Student: Let's begin with the patch of the target that the binder covers. The target is probable endolytic peptidoglycan transglycosylase RlpA from a Bacteroidota bacterium, and the binder is a nanobody, numbered sequentially along its chain.
Target sequence: MKALLFVFCFFLAMPFEAQRADSIQVGTASFYAGKFEGRKCSSGEIFRQNKLTAAHKTLKFGTWVRVINLRNDSSVIVRINDRLPRSSRRCIDLTKRAAQRLNFLSKGVTKVRIEILKDSLP
Starting binder sequence: QVQLVESGGGVVQPGRSLRLSCAASGSVNNIIIMGWYRQAPGKQRELVASILVADGSTNYADSVKGRFTISRDNSKNTMYLQMNSLKPEDTAVYYCYALVLETDSDGVDEIYHYWGQGTQVTVSS

Co-folded model of the target and the binder:
């Protein structure tokens, strides 16, 4: 049947699109509690829930990343300015602003993929 | 707001060079990344090259590595794409792109994407 061959060819073509390939990691994201507003981040910057920033275990401060919520495919761009303990079960902690953009405030956590921004431009 | 104006497109023979320019105006101090995209007829728009404003680090599509060079003149807020050893498959409309972080008076961050109107590059034998 002609339709079946066309569908198969369409799916084969999709793997060759400029897909944002594997990022630096996949893991669990959370967001900062309100009590952190105004405290100093590990970078020396003052933490603000309205900024697009995040804590990460190892990424250099100032690194821009795209964070993709794997539950709903939404994404947000944030700058790393704080540190998570290496023992944390989370890979990234986001500001409230960033978590709102990813639509996971009510759940508190979500599964994410993290990509270096310059390698994953839209 | 940021406005982007491309120039330098044209028609050239294979193996020749072109240099594209993109002048940025408006809220240029908030630009995070600038880049060049291209779109050939019947194809999806693809990233060609990008430059991170903070440290000048660059990224290139595999198809242009070694032939194209992106650069930026911070004093003029102008980005360039030097295109050497041009091939027919480089034929496309080339778009300037900027990623901008704006912070409003309430301290709320927002990301904006700005595009130029495009400049045609045609490489024909």
């Amino acid at each position: 049947m002609k339709a079946l061959l066309f569908v198969f060819c369409f799916f084969l073509a999709m793997p060759f699109e400029a897909q944002r390939a594997d990022s630096i990691q996949v893991g669990t994201a959370s967001f900062y509690a309100g009590k952190f507003e105004g405290r100093k981040c590990s970078s020396g910057e003052i933490f603000r829930q309205n900024k697009l920033t995040a804590a990460h275990k190892t990424l250099k401060f100032g690194t821009w990343v795209r964070v993709i919520n794997l539950r709903n495919d939404s994404s947000v761009i944030v700058r790393i300015n704080d540190r998570l303990p290496r023992s944390s079960r989370r890979c990234i902690d986001l500001t409230k602003r960033a978590a709102q953009r990813l639509n996971f405030l009510s759940k508190g956590v979500t599964k994410v993929r993290i990509e270096i921004l310059k390698d994953s431009l839209p | 707001q940021v406005q982007l104006v491309e120039s330098g497109g044209g028609v050239v023979q294979p193996g020749r060079s072109l240099r594209l320019s993109c002048a940025a105006s408006g809220s240029v101090n908030n630009i995070i990344i600038m880049g060049w995209y291209r779109q050939a007829p019947g194809k999806q728009r693809e990233l060609v090259a990008s430059i991170l404003v903070a440290d000048g680090s660059t990224n290139y599509a595999d198809s242009v590595k070694g032939r194209f060079t992106i650069s930026r003149d911070n004093s003029k807020n102008t980005m360039y794409l030097q295109m050497n050893s041009l091939k027919p498959e480089d034929t496309a409309v080339y778009y300037c792109y900027a990623l901008v972080l704006e912070t409003d008076s309430d301290g709320v961050d927002e990301i904006y994407h700005y595009w130029g109107q495009g400049t045609q590059v045609t490489v024909s034998s």
What does that patch look like?

Tutor: It mixes greasy and charged ground. The target offers Trp64, Ile77, Leu52, Leu117 and Leu121 for packing, while Arg97, Arg101, Lys51 and Lys118 bring positive charge. In the starting model, the binder's Ile32 and Leu101 pack on Trp64, Ile33 and Leu99 reach Leu117, and Asp109 and Glu110 in CDR3 face the basic residues. Each effect we discuss rests on how a structure prediction model scores the interface; structures and outcomes alike are computed, not measured, and whether any design really binds is unknown.

Student: The first mutant carries two swaps, A54S in CDR2 and E110D in CDR3. Is binding increased, decreased or unchanged?

Tutor: Increased, by prediction, so both swaps enter the template. Residue 54 has no steady target contact before or after. At 110, Glu and Asp both form salt bridges with the target's Arg97 and Arg101. The shorter acid may simply fit better there, but the swaps came together, so neither can claim the gain.

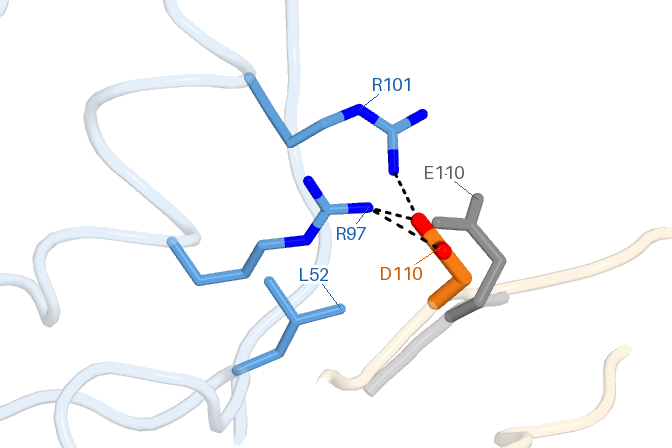
Close-up of E110D near the target's Leu52, Arg97 and Arg101, with the old side chain in gray, the new one in orange and the target's residues in blue. These views use one predicted model apiece and draw its polar contacts as dashes; only those that persist from model to model count as bonds in the text.

Student: Next is T103I, in CDR3. Would it hurt the binder's grip on the target?

Tutor: Yes, the prediction is much weaker binding, and the template stays put. Thr103 only grazes the target's Lys51, and with Ile103 the model no longer settles on a reliable placement. Trading a polar side chain for a greasy one beside a charged lysine may be unfavorable, though so light a contact hardly explains so large a drop.

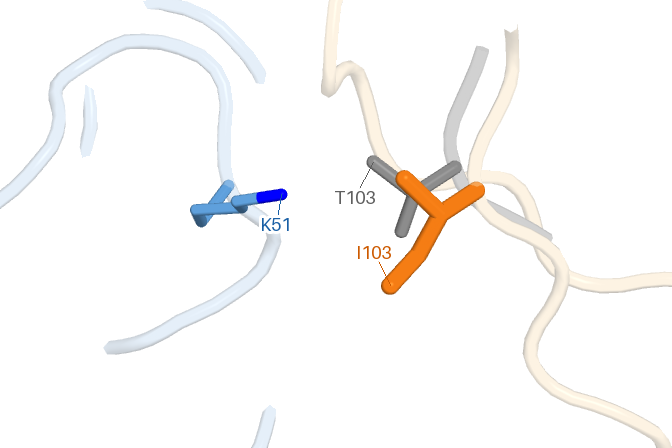
Close-up of T103I and the target's Lys51.

Student: How would a mutant with L99Y fare relative to the template?

Tutor: Likely worse, so Leu99 stays. Leu99 packs on the target's Ile77 and Leu117; Tyr99 keeps only Ile77. The predicted pose shifts, and the binder's Asn59 loses its hydrogen bond to the backbone of Lys118. New packing by the binder's Leu47 on Pro122, and by its Leu52 on Lys118 and Leu121, doesn't make up for this. The larger, partly polar Tyr probably suits this greasy spot less well.

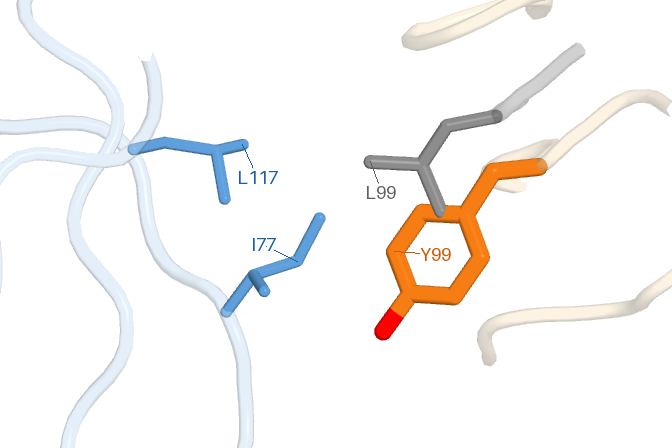
Close-up of L99Y with the target's Ile77 and Leu117.

Student: Now G107R, also in CDR3. Increased, decreased or unchanged?

Tutor: Sharply decreased, according to the model, and the template is unchanged. Gly107 lightly touches the target's Asn50 and Lys51, while the Arg107 mutant has no dependable predicted pose. A bulky, positive side chain near Lys51 is a plausible problem, through size, charge or both.

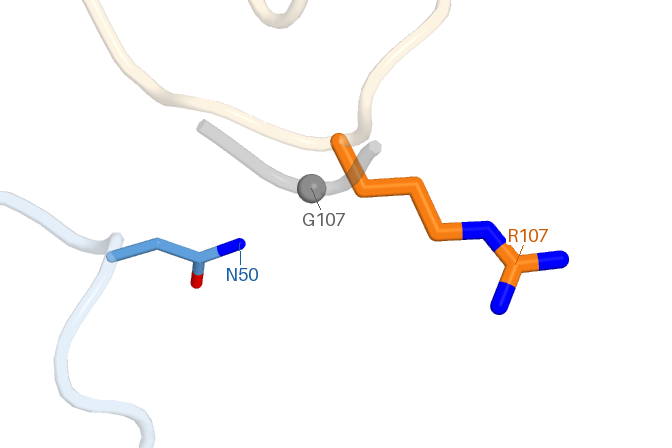
Close-up of G107R beside the target's Asn50.

Student: The next mutant pairs I32R in CDR1 with L101M in CDR3. Would that hurt the grip?

Tutor: Yes, it is expected to weaken binding severely, so neither swap is kept. In the template both Ile32 and Leu101 pack on the target's Trp64; in the mutant, neither new side chain can be placed with confidence. Putting a charge where a greasy residue sat is the more drastic change, but this pair can't show which swap does the damage.

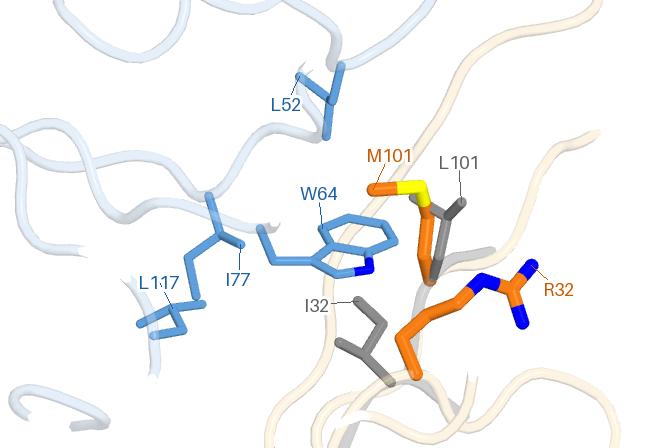
Close-up of I32R and L101M with the target's Leu52, Trp64, Ile77 and Leu117.

Student: What about I111T in CDR3, compared with the template?

Tutor: Likely better, and Thr111 joins the template. Ile111 packs on the target's Leu52 and Ile77; Thr111 makes only loose contact with them and with Arg101. Elsewhere, the binder's Ile33 now packs on Lys118. A small, polar side chain may suit a spot that borders both greasy residues and an arginine, even though it packs less.

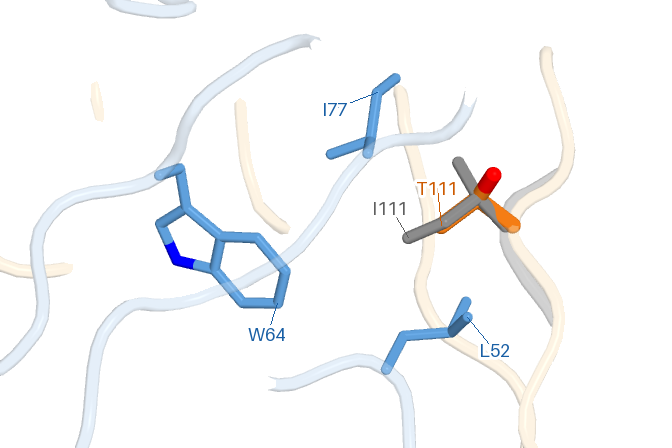
Close-up of I111T with the target's Leu52, Trp64 and Ile77.

Student: Then D109W. Is binding increased, decreased or unchanged?

Tutor: Decreased by a wide margin in the prediction, so Asp109 remains. It is a busy residue: it shares a backbone-to-backbone hydrogen bond with the target's Asn50, packs on Lys51 and Leu52, forms a salt bridge with Lys51, and hydrogen-bonds to Leu52's backbone and, through its own backbone, to Arg97. With Trp109 none of this can be placed reliably. A large, uncharged ring is probably a poor stand-in for a compact acid here.

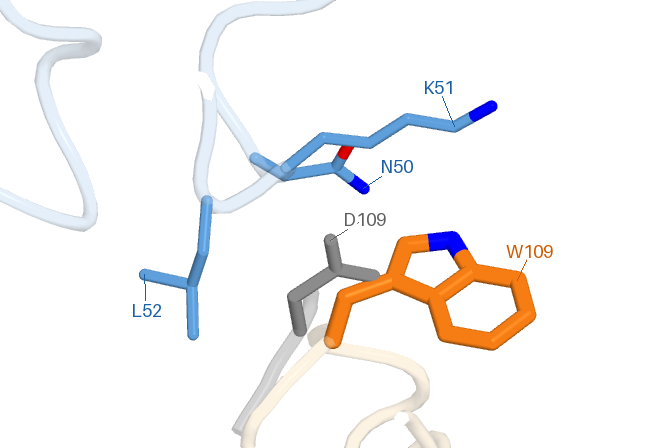
Close-up of D109W with the target's Asn50, Lys51 and Leu52.

Student: The following mutant combines I33T in CDR1 with T111Q. Would it loosen the hold on the target?

Tutor: Yes, binding is predicted to weaken, and the template stands. Ile33 packs on the target's Lys118 and Leu121, but Thr33 only brushes Leu117. Gln111 actually gains: it packs on Val76, Ile77 and Arg101 and hydrogen-bonds to Ile77's backbone. The binder's Ser57 and Leu101 also pick up packing, on Lys118 and Leu52. Lost greasy contact at 33 is the likelier culprit, though the pair leaves that unproven.

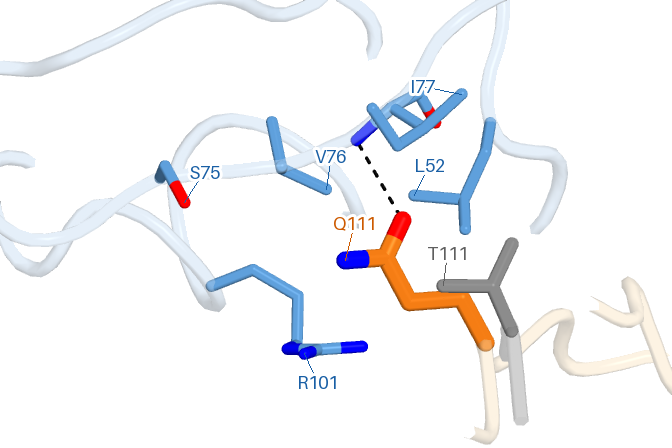
Close-up of T111Q with the target's Leu52, Ser75, Val76, Ile77 and Arg101.

Student: How would D110S together with T111Y compare with the template?

Tutor: Likely far worse, so both are dropped. Asp110's salt bridges with the target's Arg97 and Arg101 give way to a single hydrogen bond from Ser110 to Arg97. Tyr111 packs on Leu52, Val76 and Ile77, and the binder's Thr103 gains a hydrogen bond to Lys51. Losing the negative charge opposite two arginines could well outweigh those gains, but the swaps aren't separated.

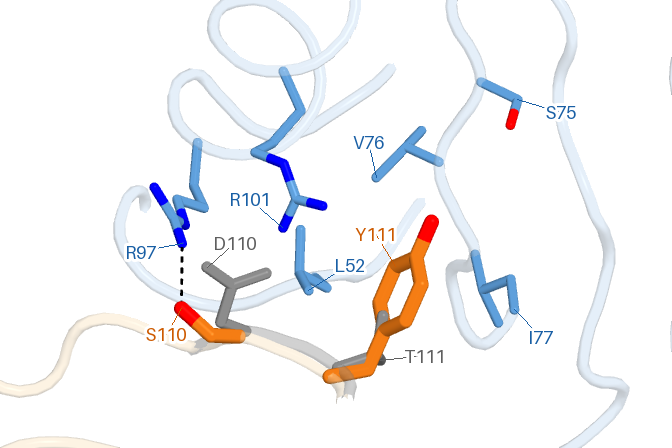
Close-up of D110S and T111Y with the target's Leu52, Ser75, Val76, Ile77, Arg97 and Arg101.

Student: Next, I32R with D109S. Increased, decreased or unchanged?

Tutor: Strongly decreased, the model suggests, with no change to the template. Ile32's packing on the target's Trp64 and Asp109's whole network around Asn50, Lys51, Leu52 and Arg97 are both at stake, and neither new residue gets a trustworthy position. Ser109 lacks the acid's charge and Arg32 adds one on greasy ground; either could contribute.

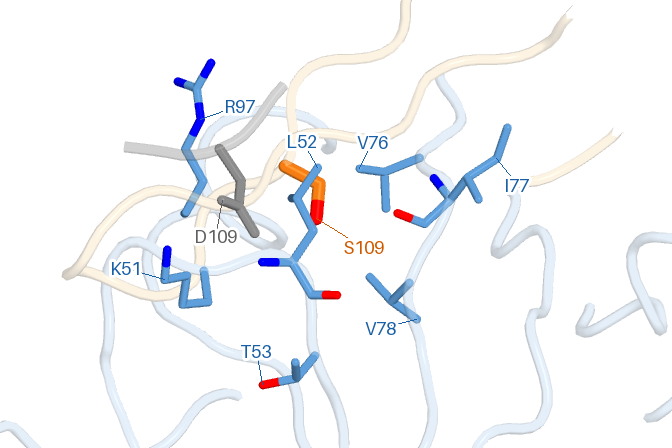
Close-up of D109S laid onto the earlier design's pose, with the target's Lys51, Leu52, Thr53, Val76, Ile77, Val78 and Arg97.

Student: And L101K with D109E: would that pair harm the grip?

Tutor: Yes, much weaker binding is predicted, and the template keeps Leu101 and Asp109. Leu101 lightly touches the target's Leu52 and Trp64, whereas Lys101 sits close to Arg79, so two positive charges probably repel. Glu109 keeps Asp109's contacts except the salt bridge with Lys51. This pair alone can't divide the blame.

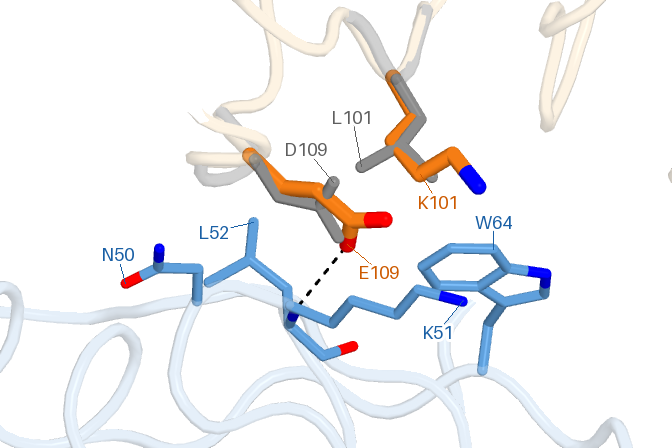
Close-up of L101K and D109E with the target's Asn50, Lys51, Leu52 and Trp64.

Student: How would G107Y do against the template?

Tutor: Likely worse, so Gly107 stays. Gly107 touches the target's Asn50 and Lys51 lightly; Tyr107 grazes only Asn50. Bulk appears to bring no benefit here, which also fits the result for Arg107.

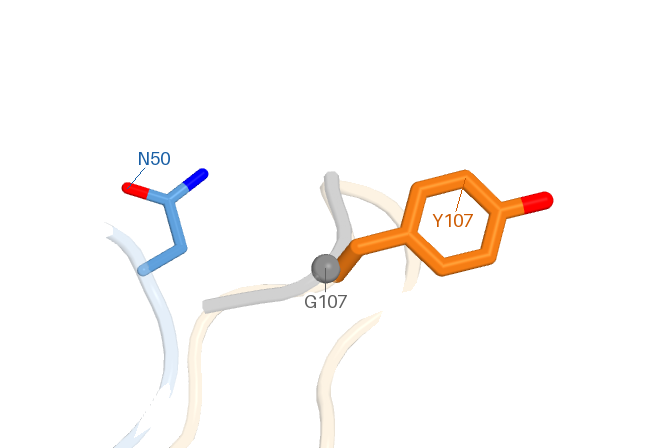
Close-up of G107Y with the target's Asn50.

Student: Now D109E by itself. Increased, decreased or unchanged?

Tutor: Increased, by prediction, and Glu109 enters the template. The contacts don't explain why: the salt bridge with the target's Lys51 goes, as does the binder Tyr37's hydrogen bond to Pro122's backbone, while the other contacts of residue 109 persist. The result does clarify the earlier pair, since it points to L101K as the source of that loss.

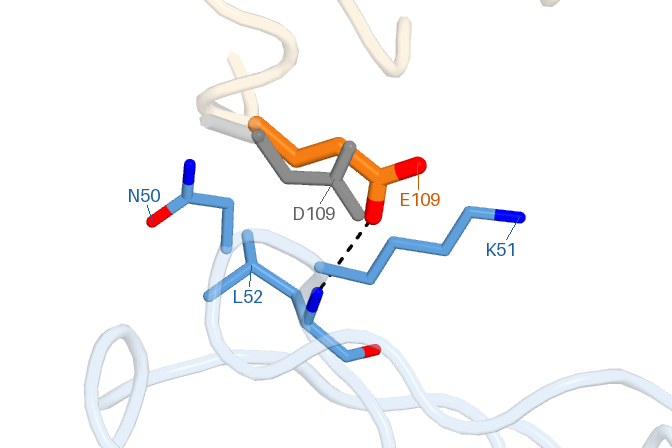
Close-up of D109E with the target's Asn50, Lys51 and Leu52.

Student: Would I33F hurt the grip?

Tutor: Yes, it is predicted to weaken it, so Ile33 stays. Phe33 still packs on the target's Leu117 and Lys118 but loses Leu121, and the pose shifts. The binder's Leu47 also lets go of Leu121, while Tyr37 and Tyr97 pack on Pro122 and Asn59 on Lys118. The larger ring may not fit as neatly as Ile.

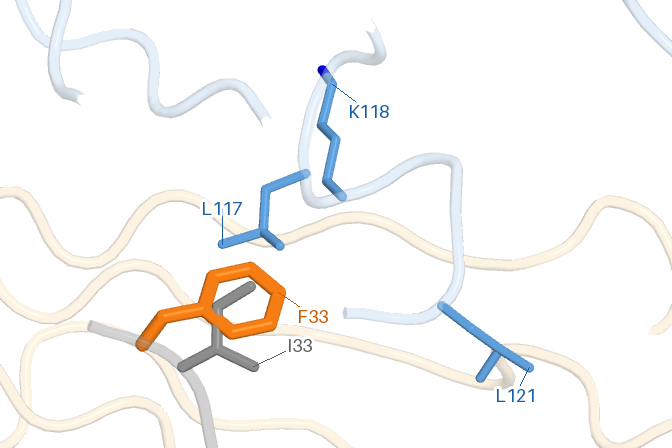
Close-up of I33F with the target's Leu117, Lys118 and Leu121.

Student: How would V53L, in CDR2, fare against the template?

Tutor: Likely on par, so it isn't carried forward. Neither Val53 nor Leu53 has a steady target contact, which fits the flat result. The binder's Tyr37 does regain its hydrogen bond to Pro122's backbone and packs there, without a clear predicted benefit.

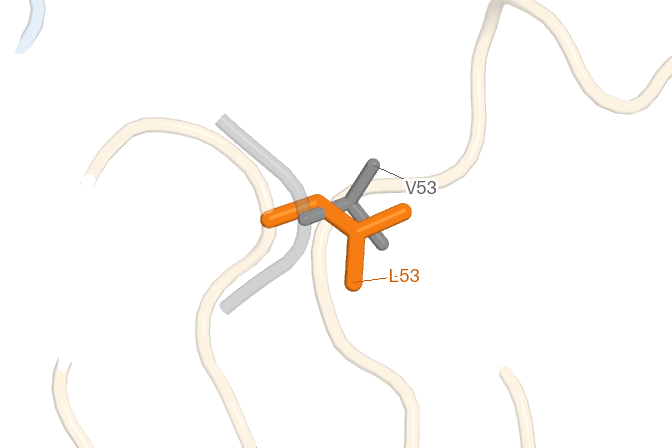
Close-up of V53L, with no target residue close enough to be drawn.

Student: And D106S, in CDR3?

Tutor: Unchanged, as far as the model can tell, and the template keeps Asp106. Both residues hydrogen-bond to the target's Asn50 through their own backbone, so the side chain probably matters little.

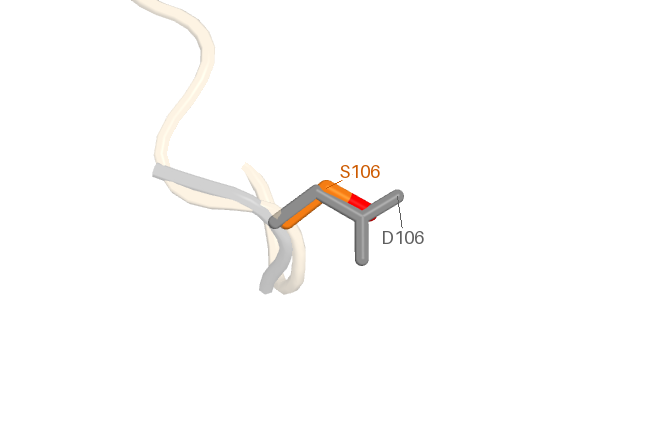
Close-up of D106S, with no target residue close enough to be drawn.

Student: So which design comes out best overall?

Tutor: The template with A54S, E110D, I111T and D109E, predicted to be far better than the start.
Final binder sequence: QVQLVESGGGVVQPGRSLRLSCAASGSVNNIIIMGWYRQAPGKQRELVASILVSDGSTNYADSVKGRFTISRDNSKNTMYLQMNSLKPEDTAVYYCYALVLETDSDGVEDTYHYWGQGTQVTVSS

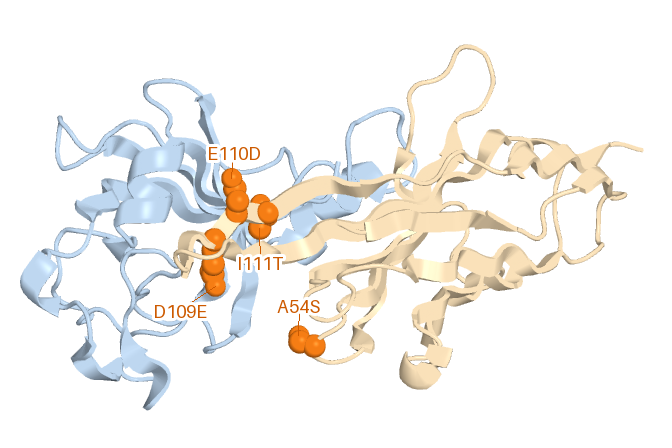
The whole final complex, with the target in pale blue, the binder in pale orange and the side chains that differ from the start as orange spheres.

Student: What does this target want from a binder, then?

Tutor: The predictions favor greasy side chains over its greasy ground: Leu99 by Ile77 and Leu117, Ile33 by Leu117, Lys118 and Leu121, and Leu101 by Trp64, where a lysine looks very costly. Ile32 also packs on Trp64; arginine there appeared only in failing pairs, so the warning against it is tentative.

Opposite Arg97 and Arg101, they favor an acid at 110, with Asp perhaps ahead of Glu, though both tests there came with a second swap. At 109 an acid works, Glu better than Asp, while Trp fares badly and Ser did so only alongside I32R. At 111, small, polar Thr beats Ile; Gln and Tyr were tried only in losing pairs. Keep Gly107 free of bulk, and avoid Ile at 103. Positions 53 and 106 tolerate the swaps tried, so they are less promising places to seek gains.